Scientist: The target is CsgE from Alteromonadales, a component of the machinery that exports and assembles curli fibres. The binder is a nanobody, numbered sequentially rather than by an antibody scheme.

Target sequence: MAQEIPISGLIIDSTISRQGHDFANQLSRFWQDIPNTFGKNVVVKEIILPQAGTQVDVIFDKKIIYRTNFGRRLLPLDEKVNQAVVRLVNAVAQTYAEEENPDLAGDEW

Starting nanobody: QVQLQESGGGLVQAGGSLRLSCAASGNISSSFLNGWYRQAPGKERELVASIFRSGITIYADSVKGRFTISRDNAKNTVYLQMNSLKPEDTAVYYCAALTPYYDSDSGEPPGVRFYWGQGTQVTVSS

Predicted complex (target, then binder):
């Protein structure tokens, strides 16, 4: 009876469009070495909005931490990925930080 | 347990440069990512830059093109080169690391922990 230890991170790609898959694939390049610590996965979810196009959500620990839209007035894909990774790193910092007096969200009261 | 110590802060005129260093007590090659954060008075601490174990880097939009994060595993040190500094960059800068955490005494599965340094003040005069 050996306990299996997850030592690498996991991006769950729940997108369906090529744009969504490209986004999730690029995001995963940053996260391939980050462990999945017991159900705190990163999920990339695609929502098709009839009048606004494709919305992509990045979800960590059941919270949407980044939201973007793929439309005709595009930010480049690499800029969207950078923004998402910044948000993910901040979310991870909030989740796994030792208790100290740094204020990542302004709520350490 | 990892301890992080920043150095290289100080007072500099707008347009100037500074290089911050972060010395680690643990082996930084085992970290999944290293980063720099900053906190201005009355504001939330925000990510400035991160470097992943793979060597891939990310930057906050406000510093992109001006700041460069790097890592020297042999010296167990992470750097932040800050060019074209603006008064808005004035803050306490904190080094950070996400690293493996394992407590064999508890029998708990391995995990991760996010560690902070104590901070170094950067002040950019106009």

Where does the nanobody sit?

Colleague: Across two target helices and an adjoining loop. The target's Phe30, Ile34, Pro35, Val85, Val86 and Val89 form a hydrophobic surface that continues to Ala93 and Tyr96, with polar residues around it. All three nanobody CDR loops and part of its framework make contact. Every structure and binding outcome here is computed, not measured.

Scientist: What does the substitution R113S do in CDR3?

Colleague: Computed binding goes down. The binder's Arg113 forms a salt bridge with target Glu98, whereas the short, neutral serine finds no lasting partner. Framework Tyr37 also loses its hydrogen bond to target Asn90. Either loss could contribute, and the starting design remains the running best.

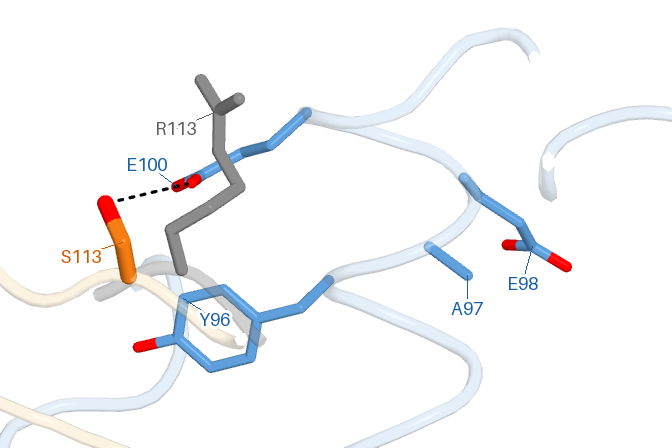
R113S is shown near target Tyr96, Glu98 and Glu100, with the old side chain gray, the new one orange and target residues blue. These views use one predicted model apiece and draw its polar contacts as dashes; the text follows the consensus of the predictions, so the two can differ.

Scientist: And I56R, in CDR2?

Colleague: That raises computed binding. Like isoleucine, Arg56 lies against target Arg29 and Phe30, but it adds a hydrogen bond to the Arg29 backbone. Its hydrocarbon stem probably preserves the packing while its tip supplies the bond, despite the positive neighbour. This becomes the running best.

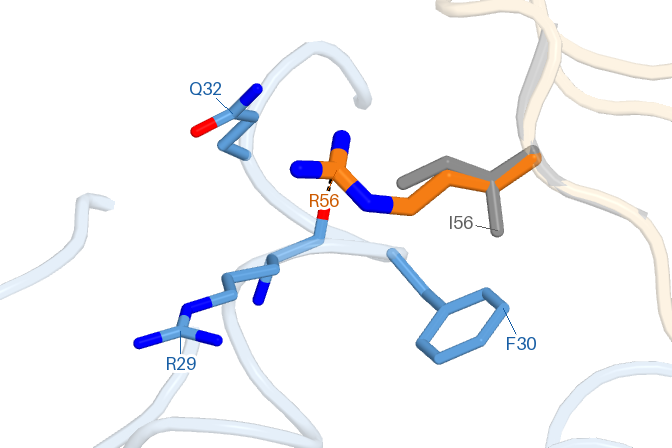
I56R is shown beside target Arg29, Phe30 and Gln32.

Scientist: With Arg56 in place, how does F114P fare in CDR3?

Colleague: Computed binding falls sharply. The binder's Phe114 covers target Ala93, Tyr96 and Ala97, while proline reaches only Tyr96. Binder Leu98 also leaves target Val92. Proline offers less surface and restricts the backbone, so both packing and loop shape may suffer.

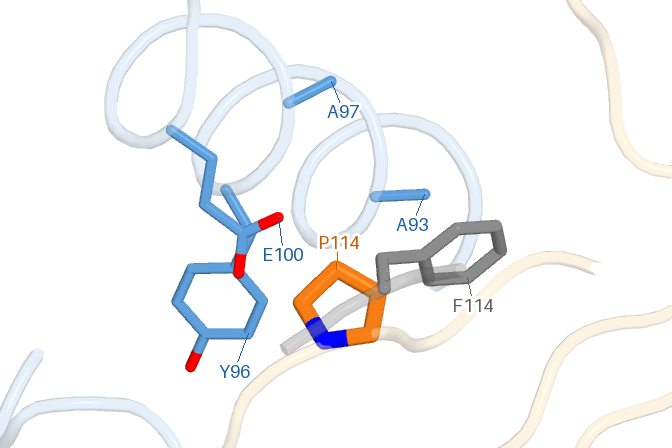
F114P is shown with target Ala93, Tyr96 and Ala97.

Scientist: What about F114L?

Colleague: Computed binding goes down, though less than with proline. Leucine retains target Ala93 and Tyr96 but misses Ala97, and binder Leu98 again loses target Val92. A branched hydrophobic side chain seems only a partial replacement for a flat ring.

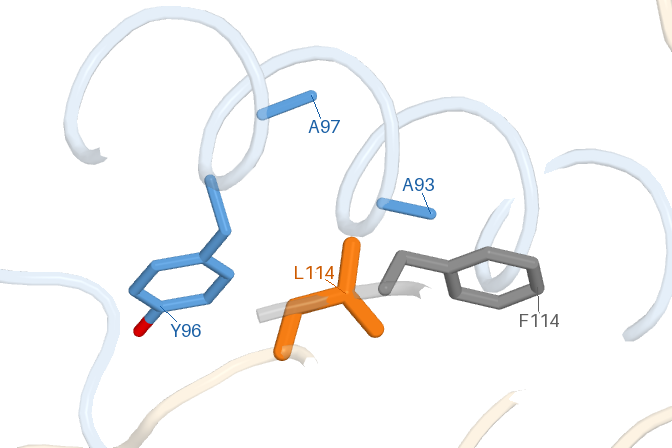
F114L is shown against target Ala93, Tyr96 and Ala97.

Scientist: In CDR2, what happens with F52Q?

Colleague: There is a large drop in computed binding. The binder's Phe52 nestles among target Phe30, Trp31, Ile34 and Val85, and glutamine gives these up for Asp33. Binder Ser54 gains a hydrogen bond and Arg56 a salt bridge to that aspartate, but these apparently cannot repay the lost hydrophobic packing.

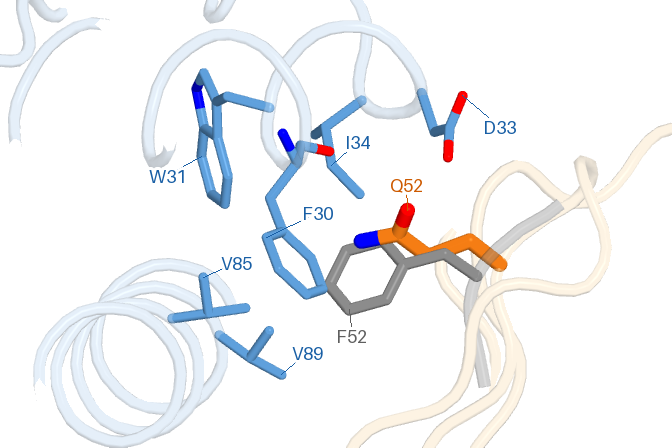
F52Q is shown among target Phe30, Trp31, Asp33, Ile34 and Val85.

Scientist: How does the design with F114A do?

Colleague: Its computed binding is far lower. Where the ring spans target Ala93, Tyr96 and Ala97, alanine merely grazes Ala97 and Glu100. The nanobody shifts, and its Arg56 stops resting against target Arg29. This suggests that bulk at binder position 114 helps set the whole orientation. The running best still carries only I56R.

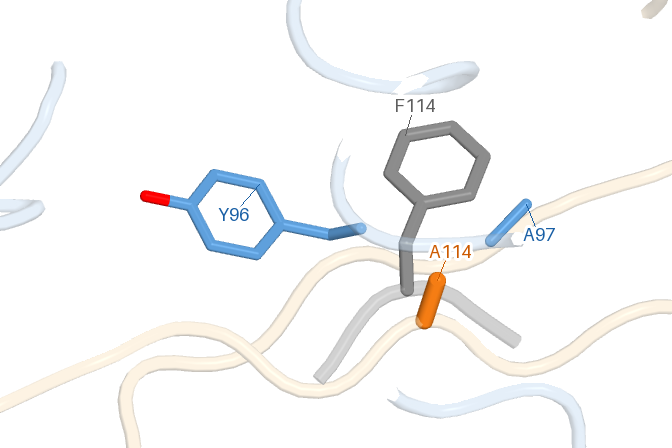
F114A is shown near target Tyr96 and Ala97, with the old binder overlaid on the new pose.

Scientist: What about R56L, L98R, T99S and P109I together?

Colleague: Computed binding goes down steeply. In CDR2, Leu56 keeps target Phe30 but loses Arg29, including the backbone bond. In CDR3, Arg98 trades leucine's contact with target Val92 for Pro35 and Tyr96, hydrogen bonding to the latter. Binder positions 99 and 109 have no stable contact before or after. The nanobody also shifts, and no single substitution can be blamed.

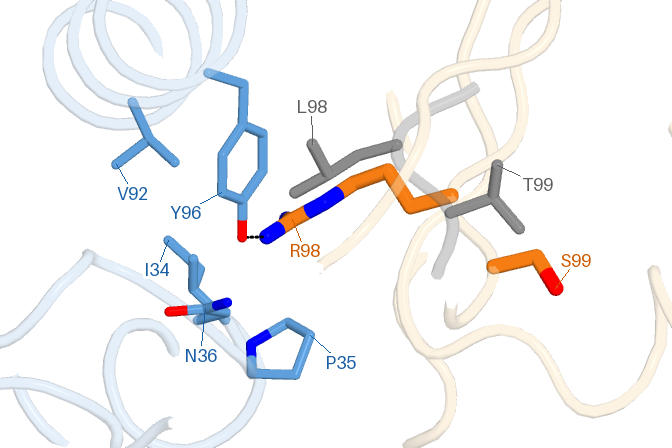
L98R and T99S are shown with target Pro35, Val92 and Tyr96.

Scientist: And the combination of F32Y, I58A, Y102R and F114Y?

Colleague: Computed binding goes up. In CDR1, Tyr32 keeps target Pro35 and adds Ile34. In CDR2, the smaller Ala58 keeps target Val85 but gives up Phe30 and Val86. In CDR3, Arg102 just brushes target Gln3, where tyrosine had no regular partner, and Tyr114 holds target Ala93 and Tyr96 without Ala97. Elsewhere, binder Phe52 reaches target Val89, and framework Asp61 regains a hydrogen bond to target Gln83. With gains and losses mixed, the credit belongs to the set, and all four join Arg56 in the running best.

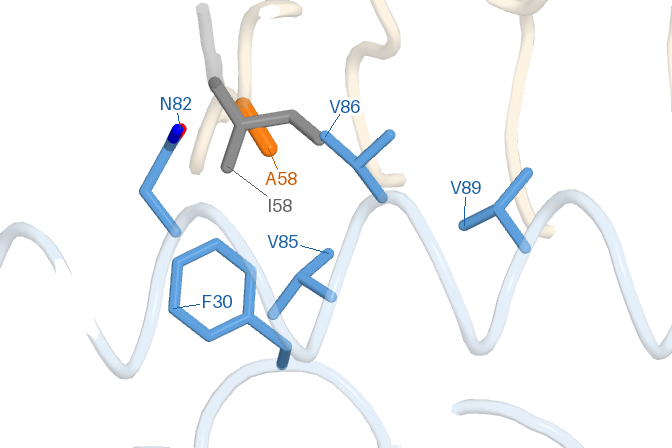
I58A is shown beside target Phe30, Val85 and Val86.

Scientist: From there, what do Y32N, F52W, S54Y and V112I do?

Colleague: They send computed binding far down. The binder's Asn32 loses tyrosine's contacts with target Ile34 and Pro35. Trp52 keeps the same partners as phenylalanine, Tyr54 skims target Gln32 and Asp33 where serine had no settled contact, and Ile112 adds target Ile34 to Pro35 and Tyr96. Losing the ring at 32 or crowding at 52 might matter, but this design cannot separate them.

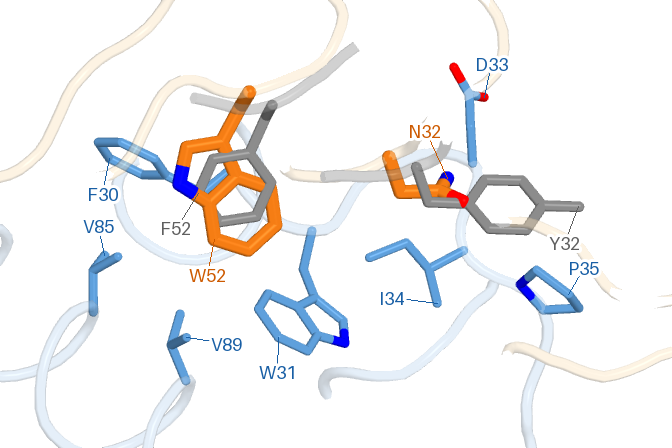
F52W and Y32N are shown with target Phe30, Trp31, Ile34 and Pro35.

Scientist: What does V112N do by itself in CDR3?

Colleague: Computed binding rises, making this the running best. Asparagine sits against target Pro35 and Tyr96, just as valine does. Binder Leu98 gains target Pro35, while binder Tyr32 loses target Ile34 and binder Arg113 loses a salt bridge, by now with target Glu100. The loop may settle differently, but the contacts do not clearly explain the gain.

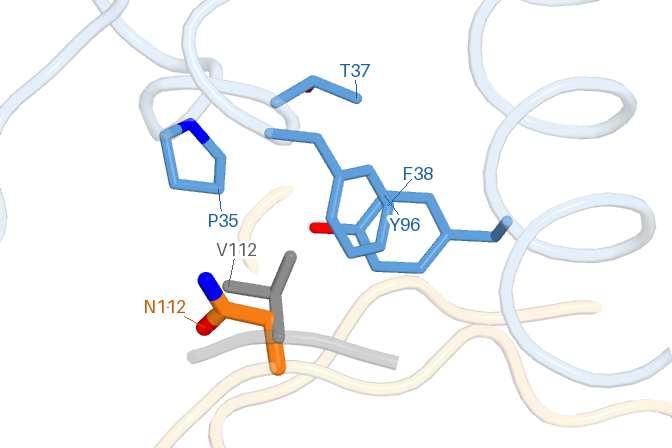
V112N is shown near target Pro35, Thr37 and Tyr96.

Scientist: How does Y114L fare on that background?

Colleague: It lowers computed binding. Leucine still meets target Ala93 and Tyr96 and adds a backbone hydrogen bond to Glu100. However, binder Leu98 and Asn112 both lose target Pro35, and binder Arg56 loses its bond to target Arg29. Leucine now trails both phenylalanine and tyrosine, which points to a preference for an aromatic ring.

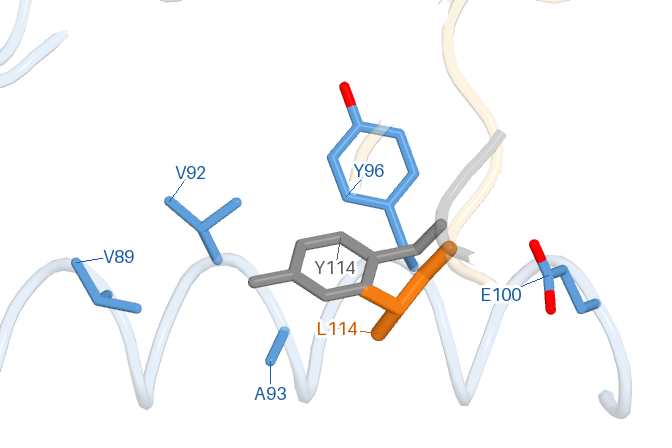
Y114L is shown with target Ala93, Tyr96 and Glu100.

Scientist: And S50T, in CDR2?

Colleague: Computed binding stays about level. Serine and threonine both make only glancing contact with target Val89, so the extra methyl group seems to add little. The running best keeps serine.

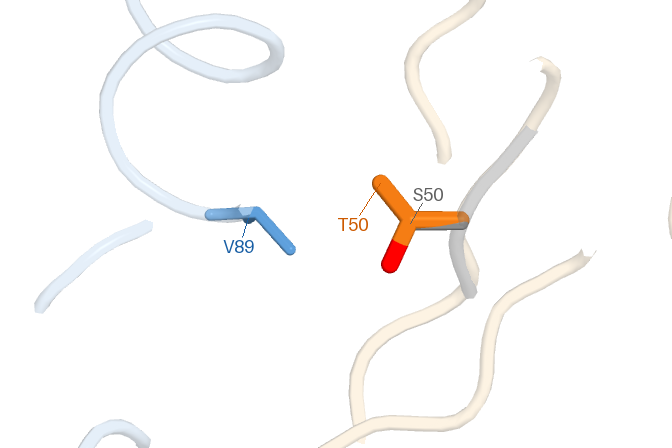
S50T is shown beside target Val89.

Scientist: What about P110I, in CDR3?

Colleague: That leaves computed binding essentially unchanged. Neither side chain touches the target consistently, which may explain the tolerance. The positive charges of binder Arg56 and target Arg29 come close, without an evident net cost. Proline stays.

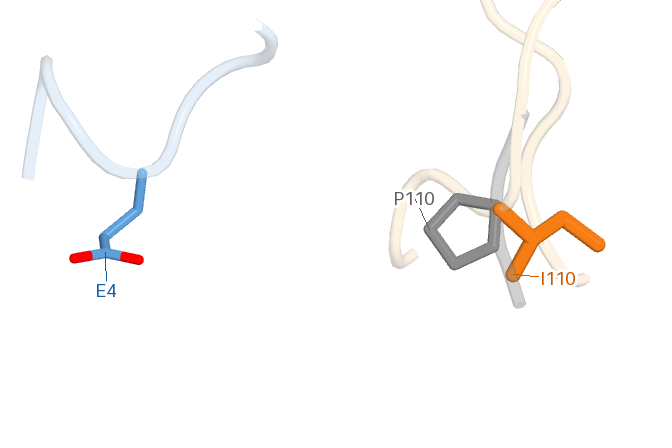
P110I is shown with target Glu4.

Scientist: What comes of L33F, S54M, A58T and Y59F?

Colleague: Computed binding goes down. In CDR1, Phe33 keeps target Val89 but loses Ile34. In the running best, Ser54 hydrogen bonds to target Asp33 through backbone and side chain, whereas methionine only leans against it. Binder Thr58 adds target Phe30 to Val85, and Phe59 preserves the backbone bond to target Asn82. The lost Asp33 bonds are a plausible cause, though not an isolated one.

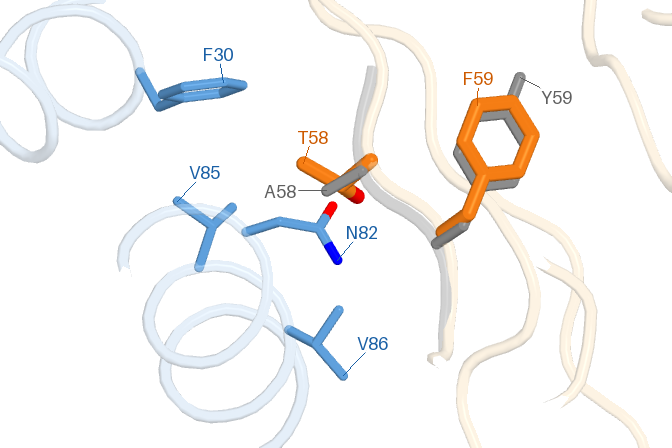
A58T and Y59F are shown near target Phe30, Asn82 and Val85.

Scientist: And L33F with S54Y, P110K and N112V?

Colleague: Computed binding drops a long way. Binder Phe33 again loses target Ile34. Tyr54 touches target Gln32 and hydrogen bonds to Asp33, but lacks serine's backbone bond. Lys110 scarcely reaches target Gln3, from a previously unengaged position. Val112 keeps target Pro35 and Tyr96, yet binder Leu98 loses Pro35 and Arg56 loses its bond to target Arg29. Undoing the favorable V112N probably contributes, though its share is unknown.

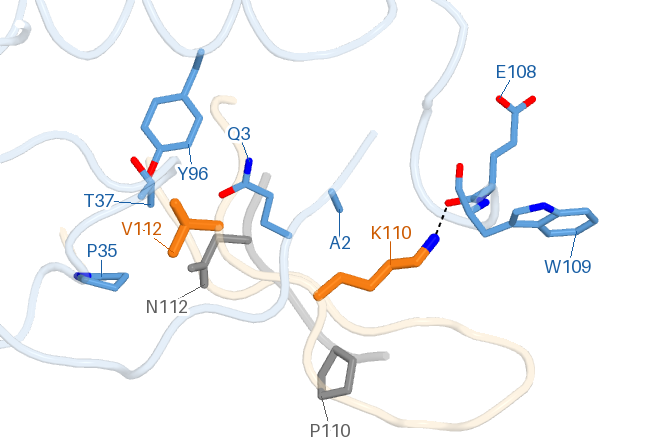
N112V and P110K are shown with target Gln3, Pro35 and Tyr96.

Scientist: How about Y32H, Y59T, R113W and Y114M?

Colleague: Together they bring computed binding down. Binder His32 keeps target Pro35 and bonds to the Asp33 backbone, but loses tyrosine's contact with Pro6. Thr59 retains the backbone bond to target Asn82. Trp113 brushes only target Glu100, where arginine also brushes Tyr96, and Met114 holds target Ala93 but loses Tyr96. Framework Tyr37 and Trp116 both leave target Trp109. This fits an aromatic preference at 114, although any of the substitutions could contribute.

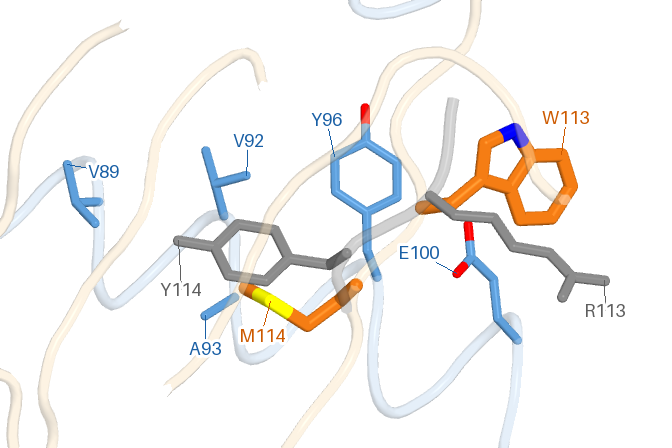
Y114M and R113W are shown near target Ala93, Tyr96 and Glu100.

Scientist: Which design is best overall?

Colleague: The one carrying F32Y, I56R, I58A, Y102R, V112N and F114Y. Its computed binding is far above that of the start, and its interface is predicted with confidence.

Final nanobody: QVQLQESGGGLVQAGGSLRLSCAASGNISSSYLNGWYRQAPGKERELVASIFRSGRTAYADSVKGRFTISRDNAKNTVYLQMNSLKPEDTAVYYCAALTPYRDSDSGEPPGNRYYWGQGTQVTVSS

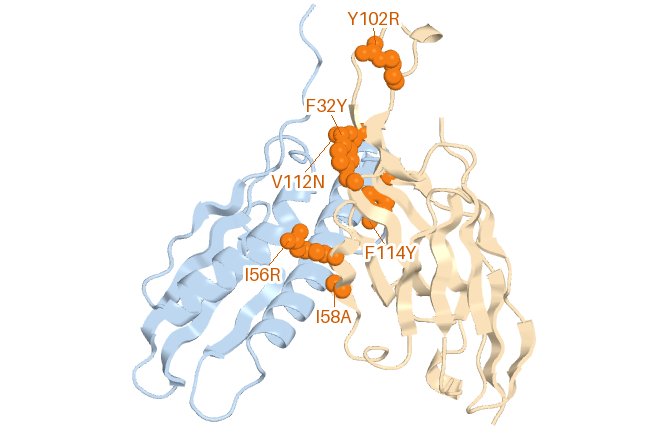
The whole final complex is shown with the target pale blue, the binder pale orange and side chains that differ from the start as orange spheres.

Scientist: So what does this target want from a binder?

Colleague: The predictions favor a hydrophobic centre with aromatic anchors: binder Phe52 against target Phe30, Ile34 and Val85, and tyrosine or phenylalanine at 114 against target Ala93 and Tyr96. Binder Leu33 and Leu47 cover target Val89, while binder Tyr32, Leu98 and Asn112 gather around target Pro35, with asparagine preferred to valine at 112.

Around that centre, they favor binder Arg56, which both packs and bonds to the target's Arg29 backbone. The best design also has hydrogen bonds from binder Ser54, the Tyr59 backbone and Asp61 to target Asp33, Asn82 and Gln83 respectively, though their separate worth is untested.

The predictions argue against glutamine at binder position 52, serine at 113, and a non-aromatic residue at 114, especially alanine or proline. Changes at the barely engaged positions 50 and 110 make little difference, and new polar contacts at the edge do not appear to compensate for losing a central ring.